This site on a SET domain-containing protein poses a problem of mixed chemistry. Acidic and basic side chains alternate along a strand and loop, right beside exposed hydrophobic ones, so an antibody Fv has to cover the greasy spots without stranding a charge. Nothing here comes from a binding experiment: structures and outcomes are all computed.

Target: MMSELVVVRDSGIHGKGGYAASDIPSGTRVIEYVGEIISREEGDRRFNAQLEQGRITGSGMVYVFEMDETHDLDGNVDNNPARFINHSCSPNCKVEITERHIWIIAARDIKKGEELSFNYGYDDLLNYRDHPCRCGSPRCVGYILDESIWPRIQQLPTPSPEISPHSAP

Starting Fv: VH: DVQLQESGPGLVKPSQSLSLTCTVTGYSITDEDELNWIRQFPGNKLEWMGYIFPRERLSYNPSLKSRISITRDTSKNQFFLQLNSVTTEDTATYYCAIQDVVDYYWGQGTLVTVSA VL: DIVLTQSPTIMSVSPGEKVTLTCSASSSVSGYFIYWYQQKPGSSPKVWIYSASNLASGVPARFSGSGSGTSYSLTISSMEAEDAASYFCLQDEEKPRTFGGGTKLELK

The two are predicted to dock like this:
């Protein structure tokens, strides 16, 4: 493993955040999102439990990713600093899942000291109001949602950018 | 080069307030910066006192919570510490610091003695 | 508060000897939130090791960090005169951030 490209410290947005430890060129595999590989059924159970815990405490996050058709990955493990990387509606990183590895990829050149972010990719049209977004981006839709479903929840333009200052989960 | 300089009275009487200014040069502070105060007691023990953070979020050491106030003025490129109701146990070298990736930019430190 | 304990308070070491400084936490701390600082007299502290094992810029390769849970160490493979300083560990797992009491490393 090369030197760490991510350092974890307090985020200006929510809790802890991941920050670029050095300049990172576009296309770089910044860090792997690692965790426990679990069945889809166990993943659904853990996702819902993590979501409920976050609702109760006001500070939790959901760390469960869909890995493939039959398995999920639960990133709530001590050796996964990528779990601290926050969501943004206008992120500087993207996710790539290849052969049971989840990679956080620089989507553009990233300067040392920038807070890293990616779109968490939630596609919950029924309960999206349970995932408020505090990213502060001008393009923020107010909720943690995959970009592909934004058109279905957006309304006529408001006088200001849609920014929702809510607690994450 | 980024430089931080603490300024304020070096001697404060018990029960009064300690007020320090951190003046920053070589870097323009914004409301996105984590602005810290740390003190070091005689005997070298270090104590993180607190910070002011983006969106006016404050985090204070609970041992100081009722007595401490950290504020900033980005138009003057300065931030401030106020510690009320001081005692001789508050005698220390006070540092201001700005978070930078893995480190802080630290001031030189200023000794504040609390004495009658 | 998480209490960090460093012992001994003073350690004297001959040139060329291996040095191990320890930091013991009152509860488990993820290594990502463990830092080591070096401080020389008359100067402010400098980060020396971050995330338990990563060397800060400009830190000589003879330094290393290790540990997990409640036990962390800073090691110097071969003591040099310039390494004489005070060393503090810090945790940022939870607020308030807390420092260890420090170990003063002296050249014998």
């Amino acid at each position: 493993m090369m030197s760490e490209l991510v350092v974890v410290r307090d985020s200006g947005i929510h809790g802890k955040g991941g920050y670029a430890a050095s300049d990172i060129p576009s296309g770089t595999r910044v860090i792997e999102y690692v965790g426990e590989i679990i069945s889809r059924e166990e993943g659904d159970r853990r996702f819902n439990a993590q979501l409920e815990q976050g609702r109760i405490t006001g500070s939790g996050m959901v760390y469960v990713f869909e890995m493939d058709e039959t398995h999920d990955l639960d990133g709530n493990v001590d050796n996964n600093p990528a779990r601290f990387i926050n969501h943004s509606c206008s992120p500087n990183c993207k996710v790539e899942i290849t052969e049971r590895h989840i990679w956080i990829i620089a989507a553009r050149d990233i300067k040392k000291g920038e807070e890293l972010s990616f779109n968490y990719g939630y596609d919950d049209l029924l309960n999206y109001r349970d995932h408020p977004c505090r990213c502060g981006s001008p393009r923020c839709v107010g909720y943690i949602l995959d970009e592909s479903i934004w058109p279905r929840i957006q309304q006529l333009p408001t006088p200001s950018p849609e920014i929702s200052p809510h607690s994450a989960p | 080069d980024v430089q931080l300089q603490e300024s304020g009275p070096g001697l404060v009487k018990p029960s009064q307030s300690l007020s320090l200014t951190c003046t920053v040069t070589g870097y323009s502070i914004t409301d996105e910066d984590e602005l810290n105060w740390i003190r070091q007691f005689p005997g070298n023990k270090l104590e993180w006192m607190g910070y002011i953070f983006p969106r006016e979020r404050l985090s204070y050491n609970p041992s100081l919570k009722s007595r401490i106030s950290i504020t900033r003025d980005t138009s003057k490129n300065q931030f401030f510490l106020q510690l009320n109701s001081v005692t001789t146990e508050d005698t220390a070298t006070y540092y201001c610091a700005i978070q930078d990736v893995v480190d802080y930019y630290w001031g030189q430190g200023t000794l504040v003695t609390v004495s009658a | 508060d998480i209490v960090l304990t460093q012992s001994p308070t003073i350690m004297s070491v001959s040139p060329g000897e291996k040095v191990t400084l320890t930091c013991s936490a009152s509860s488990s701390v993820s290594g990502y939130f463990i830092y080591w600082y070096q401080q020389k007299p008359g100067s402010s502290p400098k980060v020396w090791i971050y995330s338990a094992s990563n060397l800060a810029s400009g830190v000589p390769a003879r330094f290393s960090g290790s540990g997990s849970g409640t036990s962390y160490s800073l090691t110097i493979s071969s003591m040099e005169a310039e390494d004489a300083a005070s060393y503090f560990c810090l945790q940022d797992e939870e607020k308030p951030r807390t420092f260890g009491g420090g170990t003063k490393l002296e050249l014998k």

Numbering runs sequentially along each chain and follows no antibody scheme. At the start, heavy-chain Tyr51 hydrogen-bonds to target Asp10, which also forms salt bridges with light-chain Lys95 and Arg97. Light-chain Asp92 pairs with target Lys16, and light-chain Phe33 rests against target Val8, Lys16 and Phe84.

## Variant 1: CDR-H2 and CDR-H3

Heavy-chain P54A/R55G/R57K/Y104Q is predicted to strengthen binding. The hydrogen bond to the backbone of target Gly12 passes from Arg55 to Lys57, while Ala54 only grazes Gly12 and Gln104 makes no steady contact. Heavy-chain Val101 gains packing on target Tyr19 and Gly113, and light-chain Tyr35 bonds to target Arg9. Removing a proline and adding a glycine may let CDR-H2 settle differently, but no mutation is tested alone. All four carry forward as the running best.

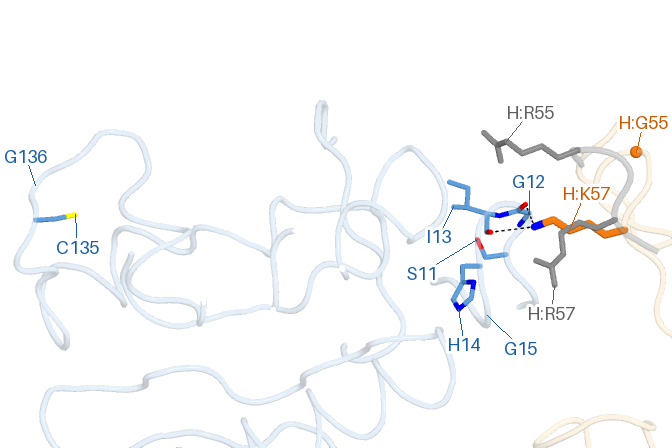
Heavy-chain R57K and R55G near target Ser11 to Gly15, with old side chains gray, new ones orange and target residues blue. These views use one predicted model apiece and draw its polar contacts as dashes; the discussion ignores those that don't recur across predictions.

## Variant 2: heavy-chain 55 and 56

For predicted binding, heavy-chain G55D/E56G is harmful. Neither old residue holds a steady contact, and afterwards Asp55 merely brushes target Gly12. The contacts don't explain the loss, though moving the glycine could change the loop's preferred shape.

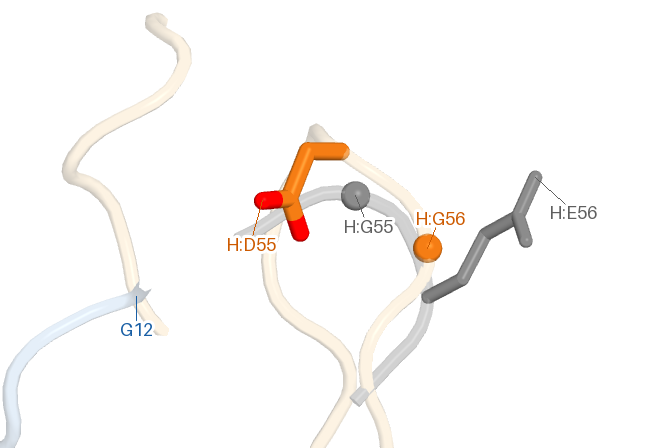
Heavy-chain G55D and E56G beside target Gly12.

## Variant 3: three loops

With heavy-chain V102E and light-chain Y32N/F33P/K95W, the computed result is a large loss relative to the running best. No reliable pose emerges. Previously, Tyr32 covered target Met2 and Pro81, Phe33 covered target Val8 and Phe84, Lys95 paired with target Asp10, and Val102 touched target Lys112. Giving up two rings and a salt bridge together plausibly removes too much.

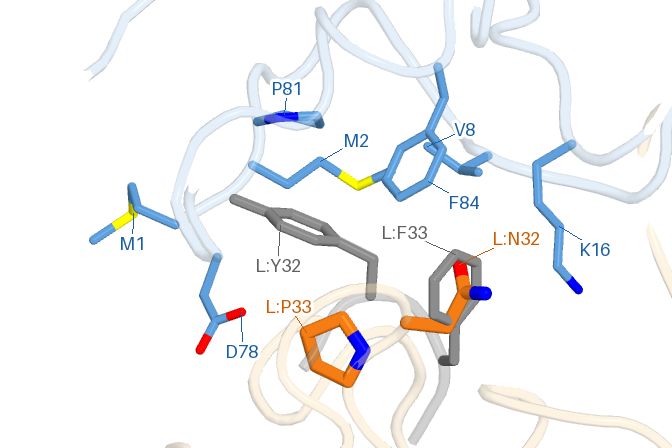
Light-chain Y32N and F33P, overlaid on the earlier pose, near target Met2, Val8, Pro81 and Phe84.

## Variant 4: the aromatics

Modelled engagement by heavy-chain F53Y with light-chain Y32S/F33S/Y35F wanes sharply. Tyr53 keeps its packing on target Asp10 to Gly12 and adds a hydrogen bond to the Asp10 backbone. However, Ser32 trades target Met2 and Pro81 for Val8, Ser33 loses steady contact, and Phe35 lacks the hydroxyl to bond with target Arg9. My inference is that new polar contacts, here and elsewhere, cannot repay the lost hydrophobic cover.

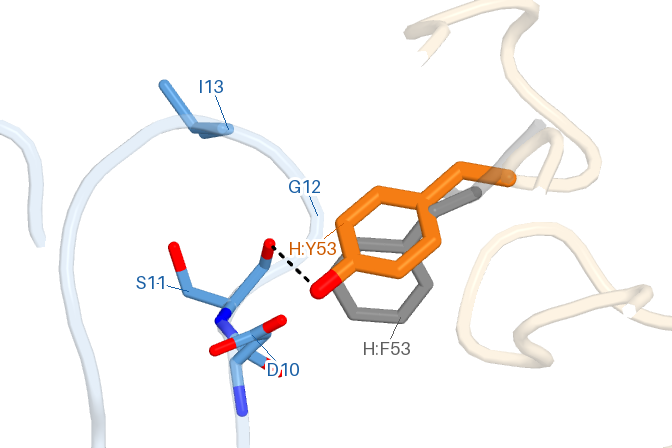
Heavy-chain F53Y against target Asp10 to Ile13.

## Variant 5: heavy-chain 53 and 102

Next is heavy-chain F53T/V102Y, and the predicted verdict is a large loss. Phe53 lay across target Asp10, Ser11 and Gly12, where the shorter Thr53 makes no steady contact. A glycine-containing turn exposes flat backbone that probably suits a ring. Tyr102 leaves target Lys112 for Val7 and the Val6 backbone, while neighbouring Val101 loses target Arg9, Tyr19 and Gly113. Either mutation could be responsible.

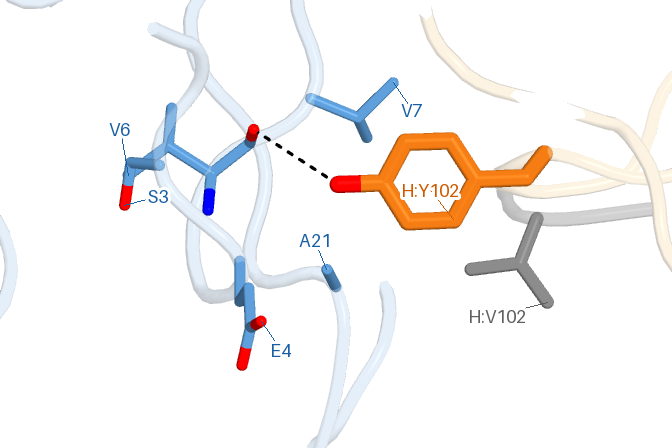
Heavy-chain V102Y near target Val6, Val7 and Ala21, with the old binder overlaid on the new pose.

## Variant 6: CDR-H3 and CDR-L1

Against the running best, heavy-chain D100A with light-chain S30V lowers predicted affinity. Both positions previously just grazed the target. Now the Ala100 backbone bonds to target Arg9, and Val30 packs on target Asp78. Added contact doesn't explain a loss, but removing an acid near arginine and putting a nonpolar group against aspartate could both cost something.

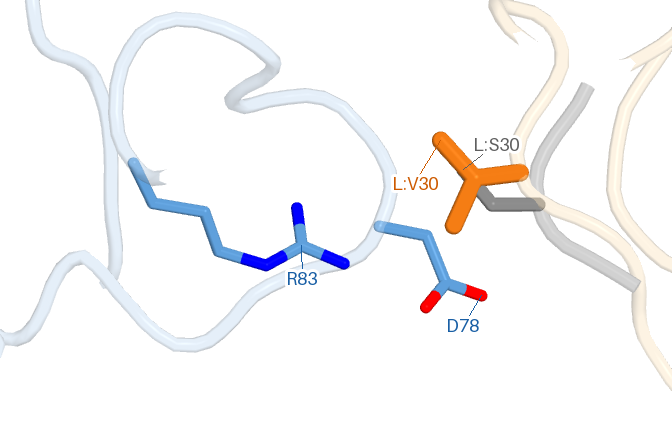
Light-chain S30V beside target Asp78 and Arg83.

## Variant 7: light-chain 33 and 93

Light-chain F33L/E93L leaves predicted binding about as it is. Leu33 touches the same target residues as phenylalanine did, Val8, Lys16 and Phe84, so this patch apparently does not require a ring. Leu93 skims target Lys16 and Phe84, where glutamate had no steady contact. The running best is unchanged.

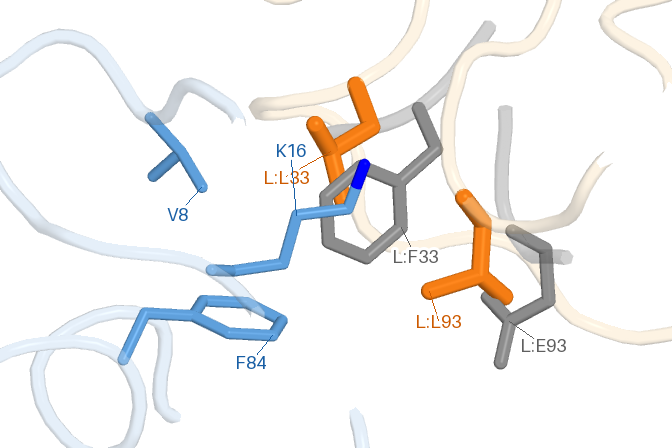
Light-chain F33L and E93L near target Val8, Lys16 and Phe84.

## Variant 8: a beta branch at 33

Light-chain F33I/E93L is predicted to be beneficial. Ile33 keeps target Val8 and Phe84 but lets go of Lys16, and Leu93 again makes only glancing contact. Since this differs from variant 7 only at position 33, the edge belongs to isoleucine, whose branching may fit the patch better.

Farther off, heavy-chain Asp103 gains a salt bridge with target Lys112, and heavy-chain Val102 packs on target Ala21. Target Arg9 now bonds to the heavy-chain Glu32 backbone instead of heavy-chain Val101 and light-chain Tyr35. Both mutations join the running best.

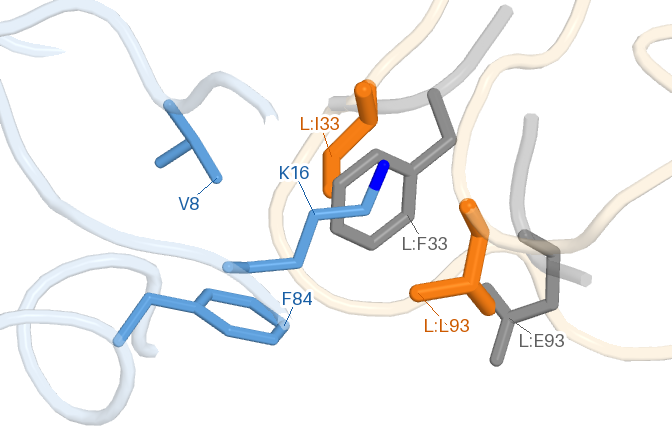
Light-chain F33I and E93L near target Val8, Lys16 and Phe84.

## Variant 9: acids and rings

For heavy-chain Q99E/V101E with light-chain S30W/G31Y, the computed result is a loss. Glu99 only just reaches target Arg9, and Glu101 adds Tyr19 to its Gly113 contact, with neither forming a salt bridge. In the running best, Ser30 hydrogen-bonds to target Arg83 and Gly31 to the Asp78 backbone. The rings give up those bonds for others, Trp30 with target Asp78 and Phe84, and Tyr31 with Met2, Asn79 and Pro81. Light-chain Ile33 slips off target Val8, suggesting that bulk displaces CDR-L1.

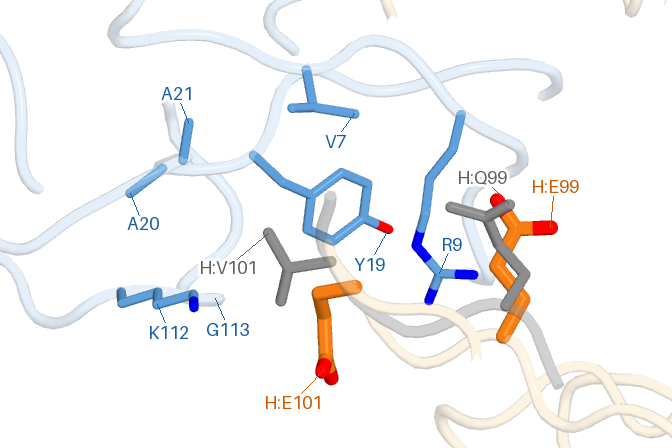
Heavy-chain V101E and Q99E near target Arg9, Tyr19 and Gly113.

## Variant 10: two mutations per chain

With heavy-chain L58T/D100E and light-chain I33L/L93F, modelled engagement wanes. Position 58 stays out of contact, and Glu100 loses aspartate's faint touch on target Arg9. Leu33 swaps target Phe84 for Lys16, Phe93 grazes target Lys16 and Arg83, and light-chain Ser30 loses target Asp78 and Arg83. This fits a preference for Ile33 without isolating it.

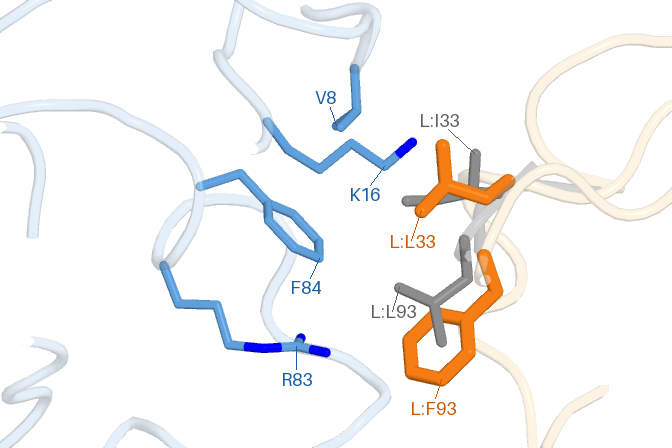
Light-chain I33L and L93F near target Val8, Lys16, Arg83 and Phe84.

## Variant 11: four loops

For heavy-chain Y51W/V101N with light-chain G31K/S51G, the predicted verdict is a large loss. There is no dependable pose, so only the old contacts can guide us. Tryptophan lacks the hydroxyl that Tyr51 offers target Asp10, and lysine may disturb Gly31's backbone bond to target Asp78. Val101's packing on target Gly113 and Ser51's on Met2 are also at stake.

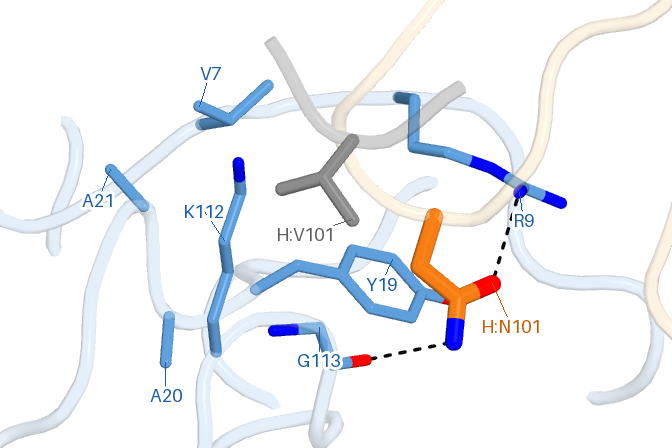
Heavy-chain V101N near target Arg9, Tyr19 and Gly113.

## Variant 12: light-chain charges

Light-chain S30D/D92H greatly lowers predicted affinity relative to the running best. Asp30 turns serine's hydrogen bond with target Arg83 into a salt bridge, but sits against the like-charged target Asp78. His92 relieves a similar repulsion with target Asp10 and keeps the backbone bond to Lys16, yet forfeits the Lys16 salt bridge. Light-chain Gly31 and Ile33 also lose target Asp78 and Val8, respectively. A new ion pair apparently cannot offset all this.

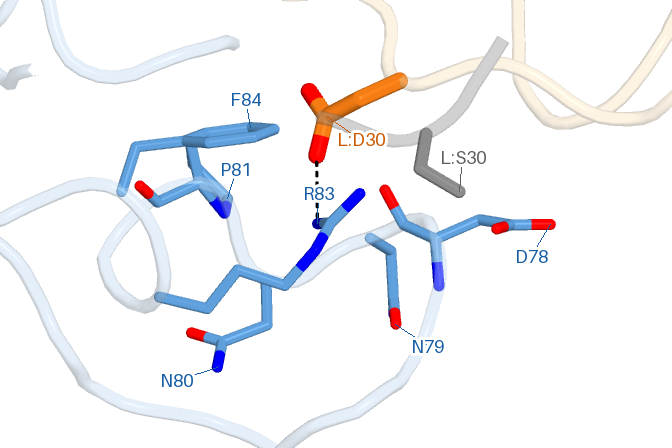
Light-chain S30D among target Asp78, Arg83 and Phe84.

## Variant 13: arginine and phenylalanine

Light-chain I33R/L93F is predicted to weaken binding severely. No convincing pose is found. Arginine would bring a charge to the target Val8 and Phe84 patch that isoleucine covered, close to the positive target Lys16. That seems the likelier culprit, although Phe93 appears in variant 10's loss too.

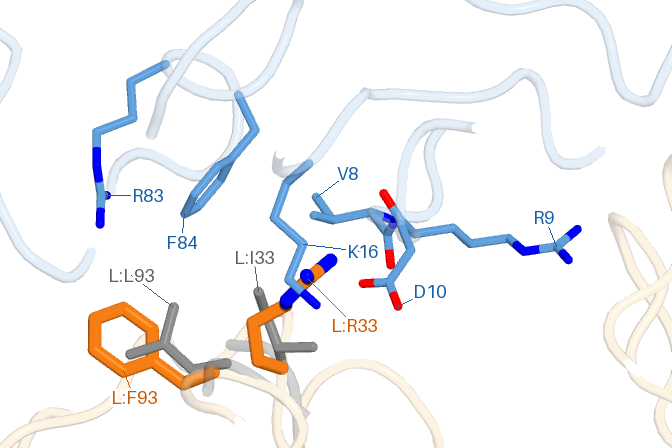
Light-chain I33R and L93F, overlaid on the earlier pose, near target Val8, Lys16 and Phe84.

## Variant 14: CDR-H2, CDR-L1 and CDR-L3

In the model, heavy-chain Y51G/F53T with light-chain S30F/R97Q is very harmful. Again the pose is uncertain. Tyr51, Phe53 and Arg97 all contacted target Asp10, so much of its cradle disappears at once, and Phe30 cannot reproduce serine's hydrogen bond to target Arg83.

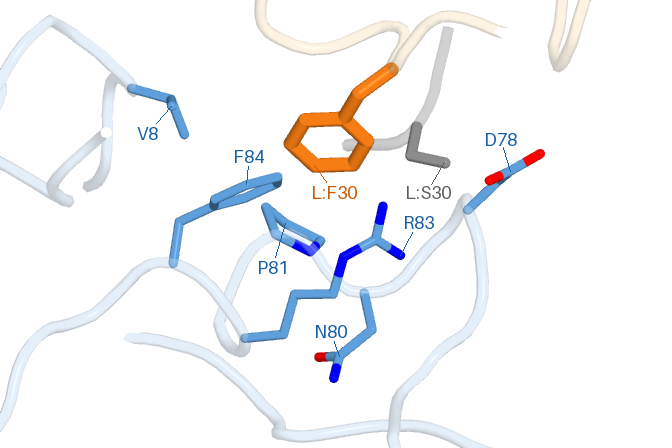
Light-chain S30F near target Asp78, Arg83 and Phe84.

## What the target wants

The best design overall is variant 8, carrying heavy-chain P54A/R55G/R57K/Y104Q and light-chain F33I/E93L. Its predicted binding is far better than the start's, with moderate confidence in the interface.

Final Fv: VH: DVQLQESGPGLVKPSQSLSLTCTVTGYSITDEDELNWIRQFPGNKLEWMGYIFAGEKLSYNPSLKSRISITRDTSKNQFFLQLNSVTTEDTATYYCAIQDVVDQYWGQGTLVTVSA VL: DIVLTQSPTIMSVSPGEKVTLTCSASSSVSGYIIYWYQQKPGSSPKVWIYSASNLASGVPARFSGSGSGTSYSLTISSMEAEDAASYFCLQDLEKPRTFGGGTKLELK

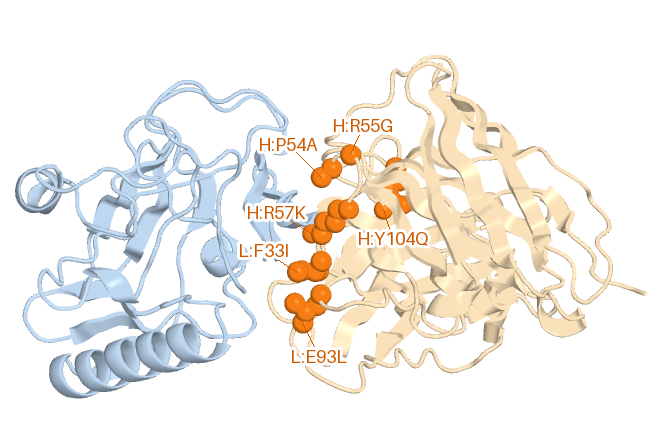
The final complex, with the target pale blue, the binder pale orange and side chains that differ from the start as orange spheres.

The predictions favor surrounding target Asp10 with a hydroxyl at heavy-chain 51 and cations at light-chain 95 and 97. The adjoining turn suits a ring at heavy-chain 53 and a backbone hydrogen bond from heavy-chain Lys57, which reaches target Ser11 in the final model. Target Lys16 and Lys112 pair with acids at light-chain 92 and heavy-chain 103.

The clearest preference is isoleucine over leucine at light-chain 33, covering target Val8 and Phe84. Nearby, the models favor light-chain Tyr32 over target Met2 and Pro81, and small light-chain Ser30 and Gly31 beside target Asp78 and Arg83. Heavy-chain Val101 and Val102 supply compact packing.

Avoid polar or charged residues at light-chain 33, bulk or acid at light-chain 30, and stripping partners from target Asp10 or Lys16. Most of these lessons rest on combined mutations, so they are firmer for patches than for single residues.